# Mutating a minibinder against an Impact N-terminal domain-containing protein

The target is an Impact N-terminal domain-containing protein from Chytriomycetaceae.

Target sequence: MEDELVALESIYGPLFSYDSLSGRYSVDLPDHGLRIVFWADEAQYPSLSAPALRLELLSRWRWRSRSAHEELVASLNALFVPENVVLFDCIDFVQQNGTRFTESDSTDSSSTDAQTVPAPTHFNIPIHSGQTLTDRKSRFQAHIARASCLEHVHSVVAEIKQLPRVASSTHVMVAYRFKSGDSNRDDDGEGGAGDRMLHLLERMNQTDIVAVVVRWYGGIQLGPDRFKDITGVLKTLIENTPDF

Starting binder sequence: GAEEILREILEALGIDEEPEDPEAMERLLLRVLRKLFERQIENKGDPEKRALYHEYYRAAYALWMEVRRARQ

A model of the two together, with the target as the first chain:
């Protein structure tokens, strides 16, 4: 299991952290109020005994009982196989069962401390939306907004995901490009889409922009034609929106 | 088999992709894993869907490990 770290970083993103000097890494599971901390020391990892795990409560969470911490640790240790790393299995166990062991101090069990999980700050940023394109039962729709920092991008994407029709979508693809030179993209499972969106923004000399394309998969594979649809709806929206 | 399970997962996620080599397959499976994790969270109020996405999540991880091991 030499490459579990690649999987953990890919799955958990900002909830995952790793310090190669100390060998310390952690995954935050805010829905359960827990942080799981592991150590990978060259001399101790993979270990001959149960992994060096520590469970930390996130702010405003508590153990449901005096034995809950010990019971969860025992359950995780039961997953351990000597000299194998089973980090995925341990994290998955907490994802499926953690709320049996912890509770929020508030009566709102869905509440998380905003300081322990990056939550989008709402910025009242105007979002421009294009016409929907239908191709072989798939549907594509572009959105653009002004954004000059990641907090703006997260706010815009969160707002788009709250639209009723977007809840049933299969992919929400994002690209952004700031005047500062910072740029990135997220394919959301539509491999290659983000790079093509970012390239389009570059060709159109667009900065301080976040672009989103939503796809509703129609059951018929489009293959490479999907990229024409994705870039086409985005290009048309940019061309038709004043001040972009 | 493994090919049938992967096809089922990709269709459920609406993923329109055909990886051409094992490296592309590894990268696809990592994106699949992230998507399945997100679907479990999005469906926490629907136990049958959450369980289905969790079953897919475990299967996708096993497939990813098999592809990774075969490349070594």
């Amino acid at each position: 299991m030499e490459d579990e770290l690649v999987a953990l970083e890919s799955i958990y993103g900002p909830l995952f952290s790793y310090d190669s000097l100390s060998g310390r890494y952690s995954v935050d599971l805010p829905d359960h109020g827990l942080r799981i901390v592991f150590w990978a020391d060259e001399a101790q990892y993979p270990s001959l005994s149960a992994p060096a795990l520590r469970l930390e409560l996130l702010s405003r969470w508590r153990w449901r009982s005096r034995s809950a911490h010990e019971e969860l640790v025992a359950s995780l240790n039961a997953l351990f196989v000597p000299e194998n790393v089973v980090l995925f299995d341990c994290i998955d166990f907490v994802q499926q069962n953690g709320t049996r062991f912890t509770e929020s101090d508030s009566t709102d069990s869905s509440s998380t401390d905003a300081q322990t999980v990056p939550a989008p700050t709402h910025f009242n940023i105007p979002i421009h939306s294009g016409q929907t394109l239908t191709d072989r039962k798939s549907r594509f729709q572009a959105h653009i907004a002004r954004a000059s920092c990641l907090e703006h991008v997260h706010s815009v994407v969160a707002e788009i995901k709250q639209l009723p029709r977007v809840a049933s979508s299969t992919h929400v693809m994002v690209a952004y490009r700031f005047k500062s030179g910072d740029s990135n993209r997220d394919d959301d499972g539509e491999g290659g889409a983000g790079d093509r969106m970012l390239h389009l923004l570059e060709r159109m000399n667009q900065t301080d922009i976040v672009a989103v394309v939503v796809r509703w998969y129609g059951g018929i594979q489009l293959g490479p034609d999907r990229f024409k649809d994705i870039t086409g709806v985005l290009k048309t929206l940019i061309e038709n929106t004043p001040d972009f | 088999g493994a090919e049938e399970i992967l096809r089922e997962i990709l269709e459920a996620l609406g993923i329109d992709e055909e990886p051409e080599d094992p490296e592309a397959m590894e990268r696809l499976l990592l994106r699949v894993l992230r998507k399945l994790f997100e679907r479990q969270i999005e469906n926490k109020g629907d136990p049958e869907k959450r369980a289905l996405y969790h079953e897919y999540y475990r299967a996708a991880y096993a497939l990813w490990m098999e592809v990774r091991r075969a490349r070594q």

All structures and outcomes here are computed predictions, and none comes from a measurement.

## 1. Candidate D16N

Predicted effect on affinity, D16N: essentially none. The starting design remains the current lead.

Asp16 lies in a binder loop. It forms a salt bridge with the target's Arg215, packs against Gln221 and Arg226, and hydrogen-bonds to the backbone of Leu222 and Gly223. Asparagine has a similar shape without the charge, and it keeps no consistent contact. The pose also shifts: the binder's Gly14 and Lys35 lose polar contacts, while its Arg34 finds the target's Ser10 and Asp186. The rearrangement may offset the losses, so a well-connected residue is not necessarily indispensable.

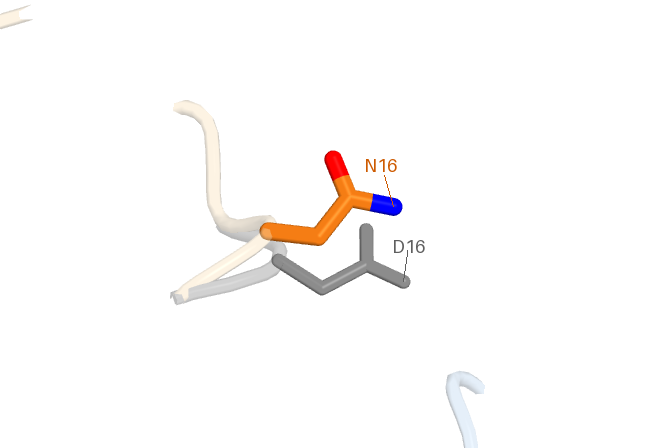
D16N, with the old binder laid onto the new pose, shows the old side chain in gray and the new in orange, while target residues, blue in these close-ups, are too distant to appear. The close-ups each come from a single predicted structure, whose polar contacts are dashed; a bond that most other predictions lack is treated as absent in the text.

## 2. Candidate R58H

If you make R58H in this binder, predicted binding to the target goes down. The mutation is not kept.

From the binder's third helix, Arg58 forms salt bridges with the target's Asp89 and Asp92. Histidine packs against Asp92 and hydrogen-bonds to it, but no longer engages Asp89. It is shorter and mostly uncharged at neutral pH, which probably makes it a poorer partner for this acidic patch.

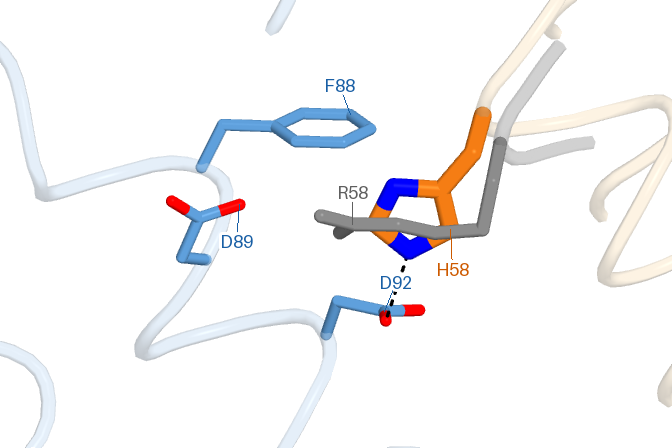
R58H is shown with the target's Phe88, Asp89 and Asp92.

## 3. Candidate L30V

The L30V variant is predicted to bind the target worse, and the current lead stands.

Leu30, in the binder's second helix, rests on Ala7 and Ser10 of a target helix. Valine is a carbon shorter and only grazes these residues and Ile11. Other contacts come and go, including a loss of packing between the binder's Phe37 and the target's Ile11. The likely lesson is that hydrophobic character is not enough here: the side chain must also reach the surface.

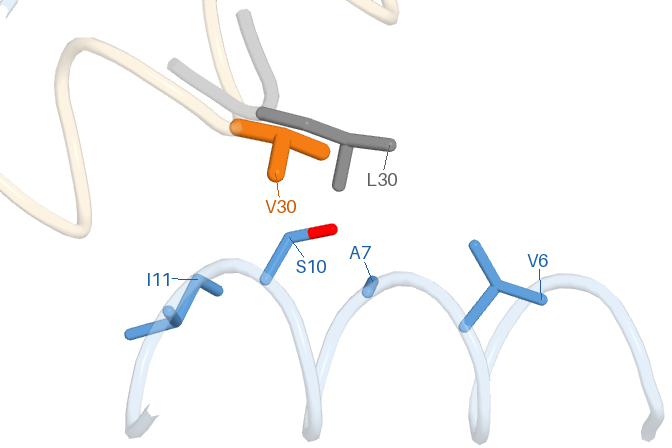
L30V is shown with the target's Val6, Ala7, Ser10 and Ile11.

## 4. Candidate W64D

The W64D variant is expected to lose a great deal of affinity for the target, and it is discarded.

Trp64, in the binder's third helix, lays its broad ring against the target's Asp3 and Ala7. With aspartate, the complex cannot be placed reliably, so we have no new contacts to interpret. Plausibly, removing the ring costs packing while the added negative charge is repelled by the target's Asp3.

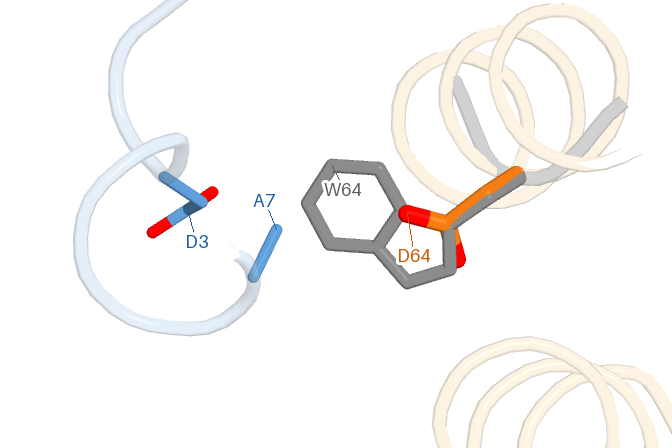
W64D, laid onto the earlier design's pose, is shown with the target's Asp3 and Ala7.

## 5. Candidate F37Y

As for F37Y, the binder ends up binding better in the prediction. This candidate becomes the current lead.

Phe37, in the binder's second helix, sits against the target's Ile11, Tyr12 and Gln95. Tyrosine keeps the same neighbors, and the binder's Leu30 adds packing on the target's Val6. An aromatic ring with a polar tip may suit a site where nonpolar surface meets a glutamine. However, the hydroxyl shows no hydrogen bond in this model, so the contacts do not fully explain the gain.

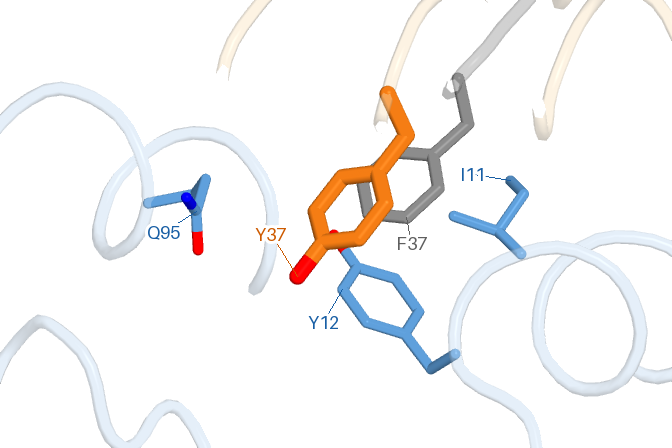
F37Y is shown with the target's Ile11, Tyr12 and Gln95.

## 6. Candidate Y57L

Predicted effect on affinity, Y57L: beneficial. The current lead now carries both F37Y and Y57L.

Tyr57, in the binder's third helix, packs on the target's Ile11 and Phe88 and hydrogen-bonds to its Tyr12. Leucine preserves the packing and gives up the hydrogen bond. Around it, the binder's Tyr37 and Tyr61 gain hydrogen bonds to the target's Gln95 and Glu4, respectively. The binder's Leu33 also takes over from Leu30 on the target's Ala7. Perhaps the smaller side chain fills the hydrophobic site adequately while letting its neighbors settle.

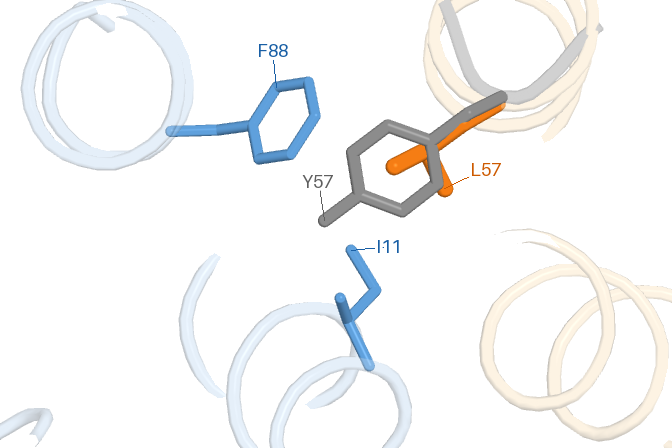
Y57L, with the old binder laid onto the new pose, is shown beside the target's Ile11 and Phe88.

## 7. Candidate A12V

If you make A12V in this binder, predicted binding stays put. The current lead keeps its alanine.

Ala12 belongs to the binder's first helix, and neither it nor valine makes lasting contact with the target. The extra nonpolar surface presumably has nothing on the target to bury itself against.

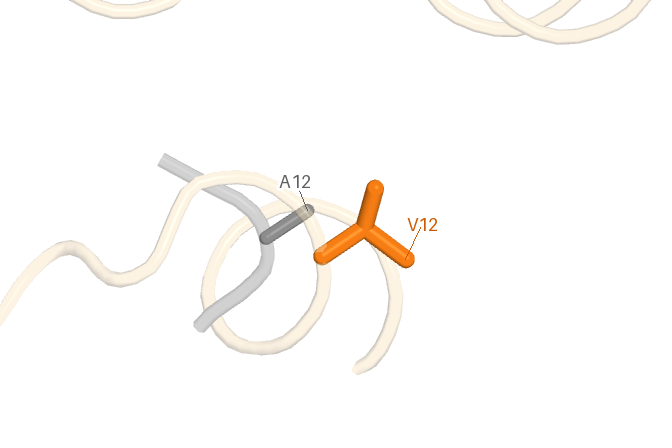
A12V is shown with no target residue near enough to draw.

## 8. Candidate R68H

The R68H variant binds the target worse in the model, so it is set aside.

Arg68, in the binder's third helix, packs against the target's Asp3 and forms a salt bridge with it. Histidine retains only the packing. The binder's Arg69 steps in to pair with that aspartate, but its Leu33 and Leu57 lose packing on the target's Ala7 and Ile11. The substitute salt bridge apparently does not make up for the original one and the disturbed hydrophobic contacts.

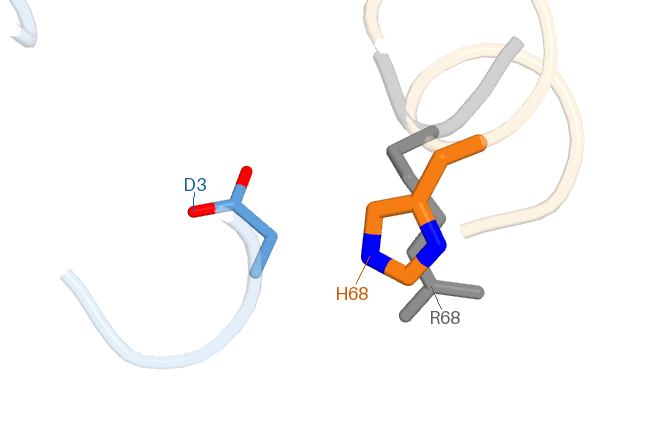
R68H is shown with the target's Asp3.

## 9. Candidate R34W

The R34W variant is expected to lose affinity for the target. Arginine stays.

Arg34, in the binder's second helix, lies against the target's Ser10 and Ile11, a reminder that arginine can contribute packing as well as charge. Tryptophan is larger, yet only brushes Ser10. The binder's Gly14 also loses its hydrogen bond to the target's His171, and its Asp16 loses the salt bridge to the target's Arg215. A rigid ring probably cannot follow this surface as a flexible chain does.

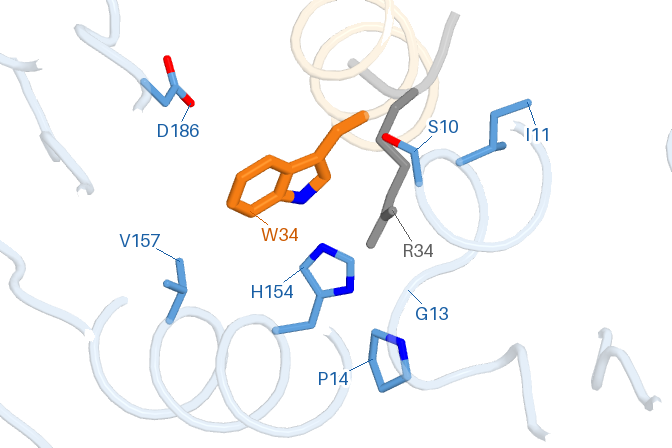
R34W is shown with target residues including Ser10, Ile11, Gly13 and Pro14.

## 10. Candidate E11D

As for E11D, the binder ends up with weaker predicted binding, and the mutation is dropped.

Glu11, in the binder's first helix, makes only glancing contact with Tyr217 in a target loop. The shorter aspartate forms a hydrogen bond to that tyrosine, so the contacts do not explain the decline. One possibility is that aspartate, a poorer helix former, costs more than an exposed hydrogen bond returns.

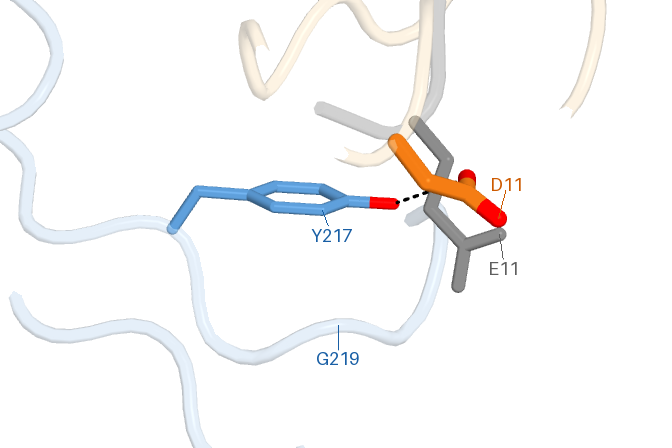
E11D is shown with the target's Tyr217 and Gly219.

## 11. Candidate Q72K

Predicted effect on affinity, Q72K: no appreciable change. The current lead retains glutamine.

Gln72, the binder's last residue, hydrogen-bonds to the target's Asp3, and lysine replaces this with a salt bridge. A charge pair at an exposed chain end may add little, especially when the binder's Arg68 already pairs with the same aspartate.

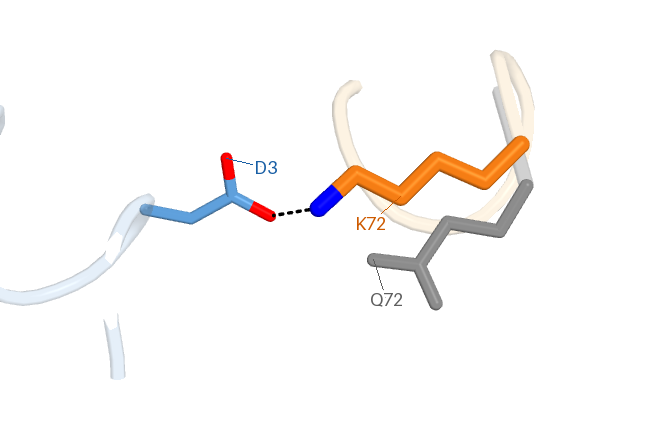
Q72K is shown with the target's Asp3.

## 12. Candidate Y61P

If you make Y61P in this binder, predicted binding falls sharply. The mutation is not carried forward.

Tyr61, in the middle of the binder's third helix, packs on the target's Glu4, Ala7 and Phe88 and hydrogen-bonds to Glu4. The proline variant yields no trustworthy binding arrangement. Proline removes the aromatic ring and lacks the backbone NH needed for helical hydrogen bonding. Lost packing and a distorted helix are both likely costs, and this candidate cannot separate them.

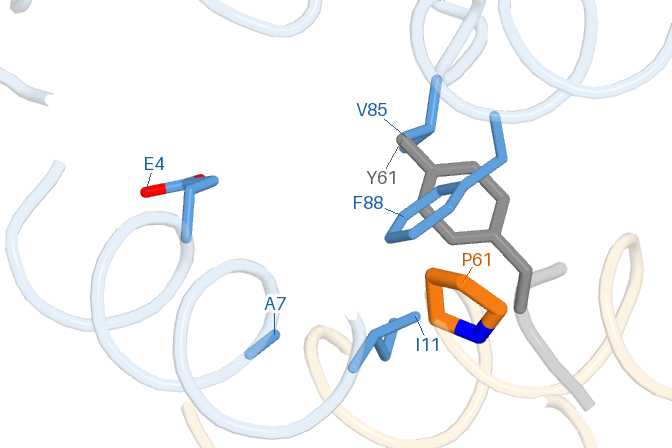
Y61P is shown with the target's Glu4, Ala7, Ile11, Val85 and Phe88.

## 13. Candidate E11R

The E11R variant is predicted to bind the target about as well as the current lead, which is unchanged.

Like the binder's Glu11, arginine just skims the target's Tyr217. Reversing the charge is tolerated although shortening to aspartate is not. This suggests that side-chain length or helix preference matters more here than charge.

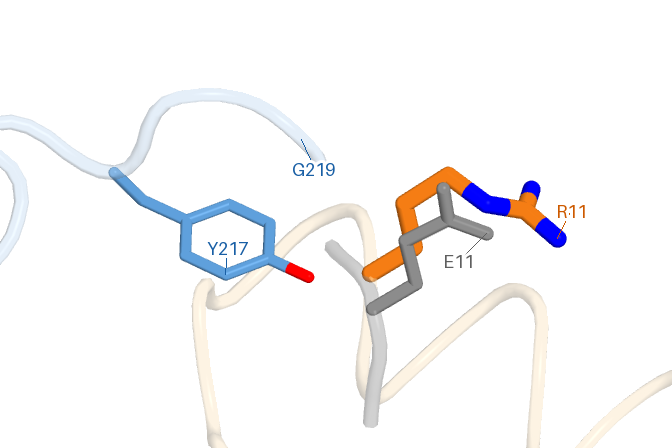
E11R is shown with the target's Tyr217 and Gly219.

## 14. Candidate K44T

The K44T variant is expected to lose affinity for the target, so lysine is retained.

From the loop between the binder's second and third helices, Lys44 forms a salt bridge with the target's Asp31. Threonine, short and neutral, makes no stable contact. The binder's Tyr37 also loses its hydrogen bond to the target's Gln95, and its Leu57 stops packing on the target's Phe88. This outlying salt bridge may help seat the center of the interface.

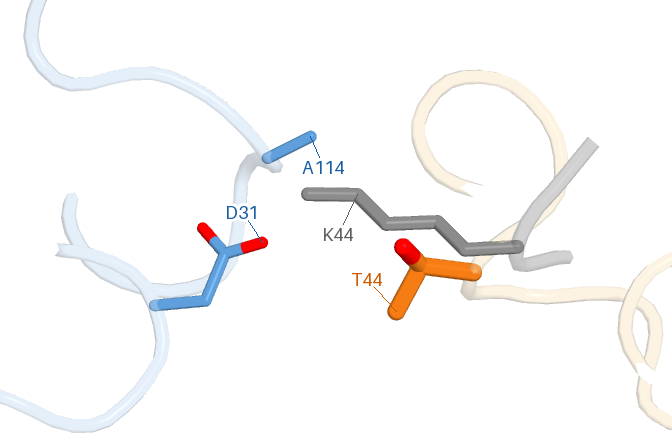
K44T is shown with the target's Asp31 and Ala114.

## 15. Candidate R58I

As for R58I, the binder ends up binding far worse in the prediction, and the current lead holds.

Here the binder's Arg58 packs on the target's Phe88 as well as pairing with Asp89 and Asp92. Isoleucine loses the salt bridges and scarcely reaches Phe88 or Asp89. The binder's Arg50 and Gln40 pick up the target's Asp92, while other contacts with its Ala7, Gln95 and Gln96 disappear. Taken with R58H, this suggests that the site needs a long, positive side chain. Histidine may fare less badly because it can still hydrogen-bond.

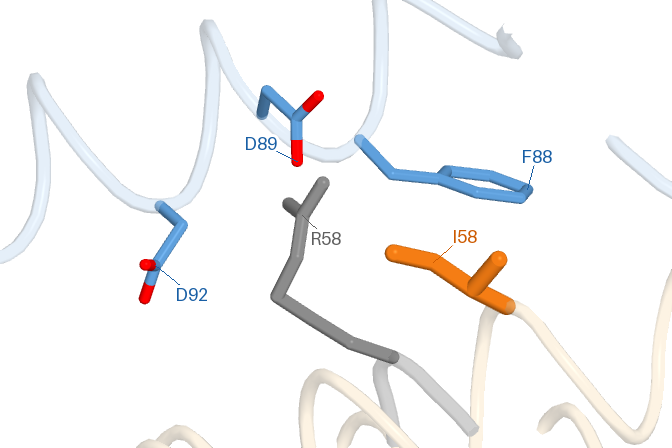
R58I is shown with the target's Phe88, Asp89 and Asp92.

## What the target wants from a binder

The best design combines F37Y and Y57L. It is predicted to bind far better than the starting design, with a confidently modelled interface.

Final binder sequence: GAEEILREILEALGIDEEPEDPEAMERLLLRVLRKLYERQIENKGDPEKRALYHEYLRAAYALWMEVRRARQ

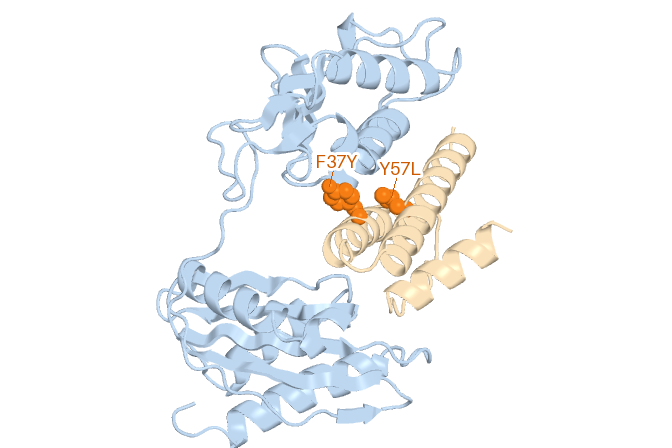
The final complex shows the target in pale blue, the binder in pale orange, and the changed side chains, Tyr37 and Leu57, as orange spheres.

The predictions favor close packing of the binder's second and third helices against the target's Ala7, Ile11 and Phe88 and their neighbors. On the binder, that means leucine at 30 and 57, tyrosine at 37 and 61, tryptophan at 64 and a flexible arginine at 34. Around this core, they favor long, positive side chains facing the target's aspartates: Arg58 for Asp89 and Asp92, Arg68 for Asp3, and Lys44 for Asp31. Binder positions 12, 16 and 72 tolerate the substitutions tried, and position 11 accepts glutamate or arginine.

The largest predicted losses come from a hydrophobic residue at binder position 58, proline at 61 and aspartate at 64. The predictions also argue against histidine in place of the salt-bridging arginines, shorter side chains at 11, 30 and 44, and a bulky ring at 34.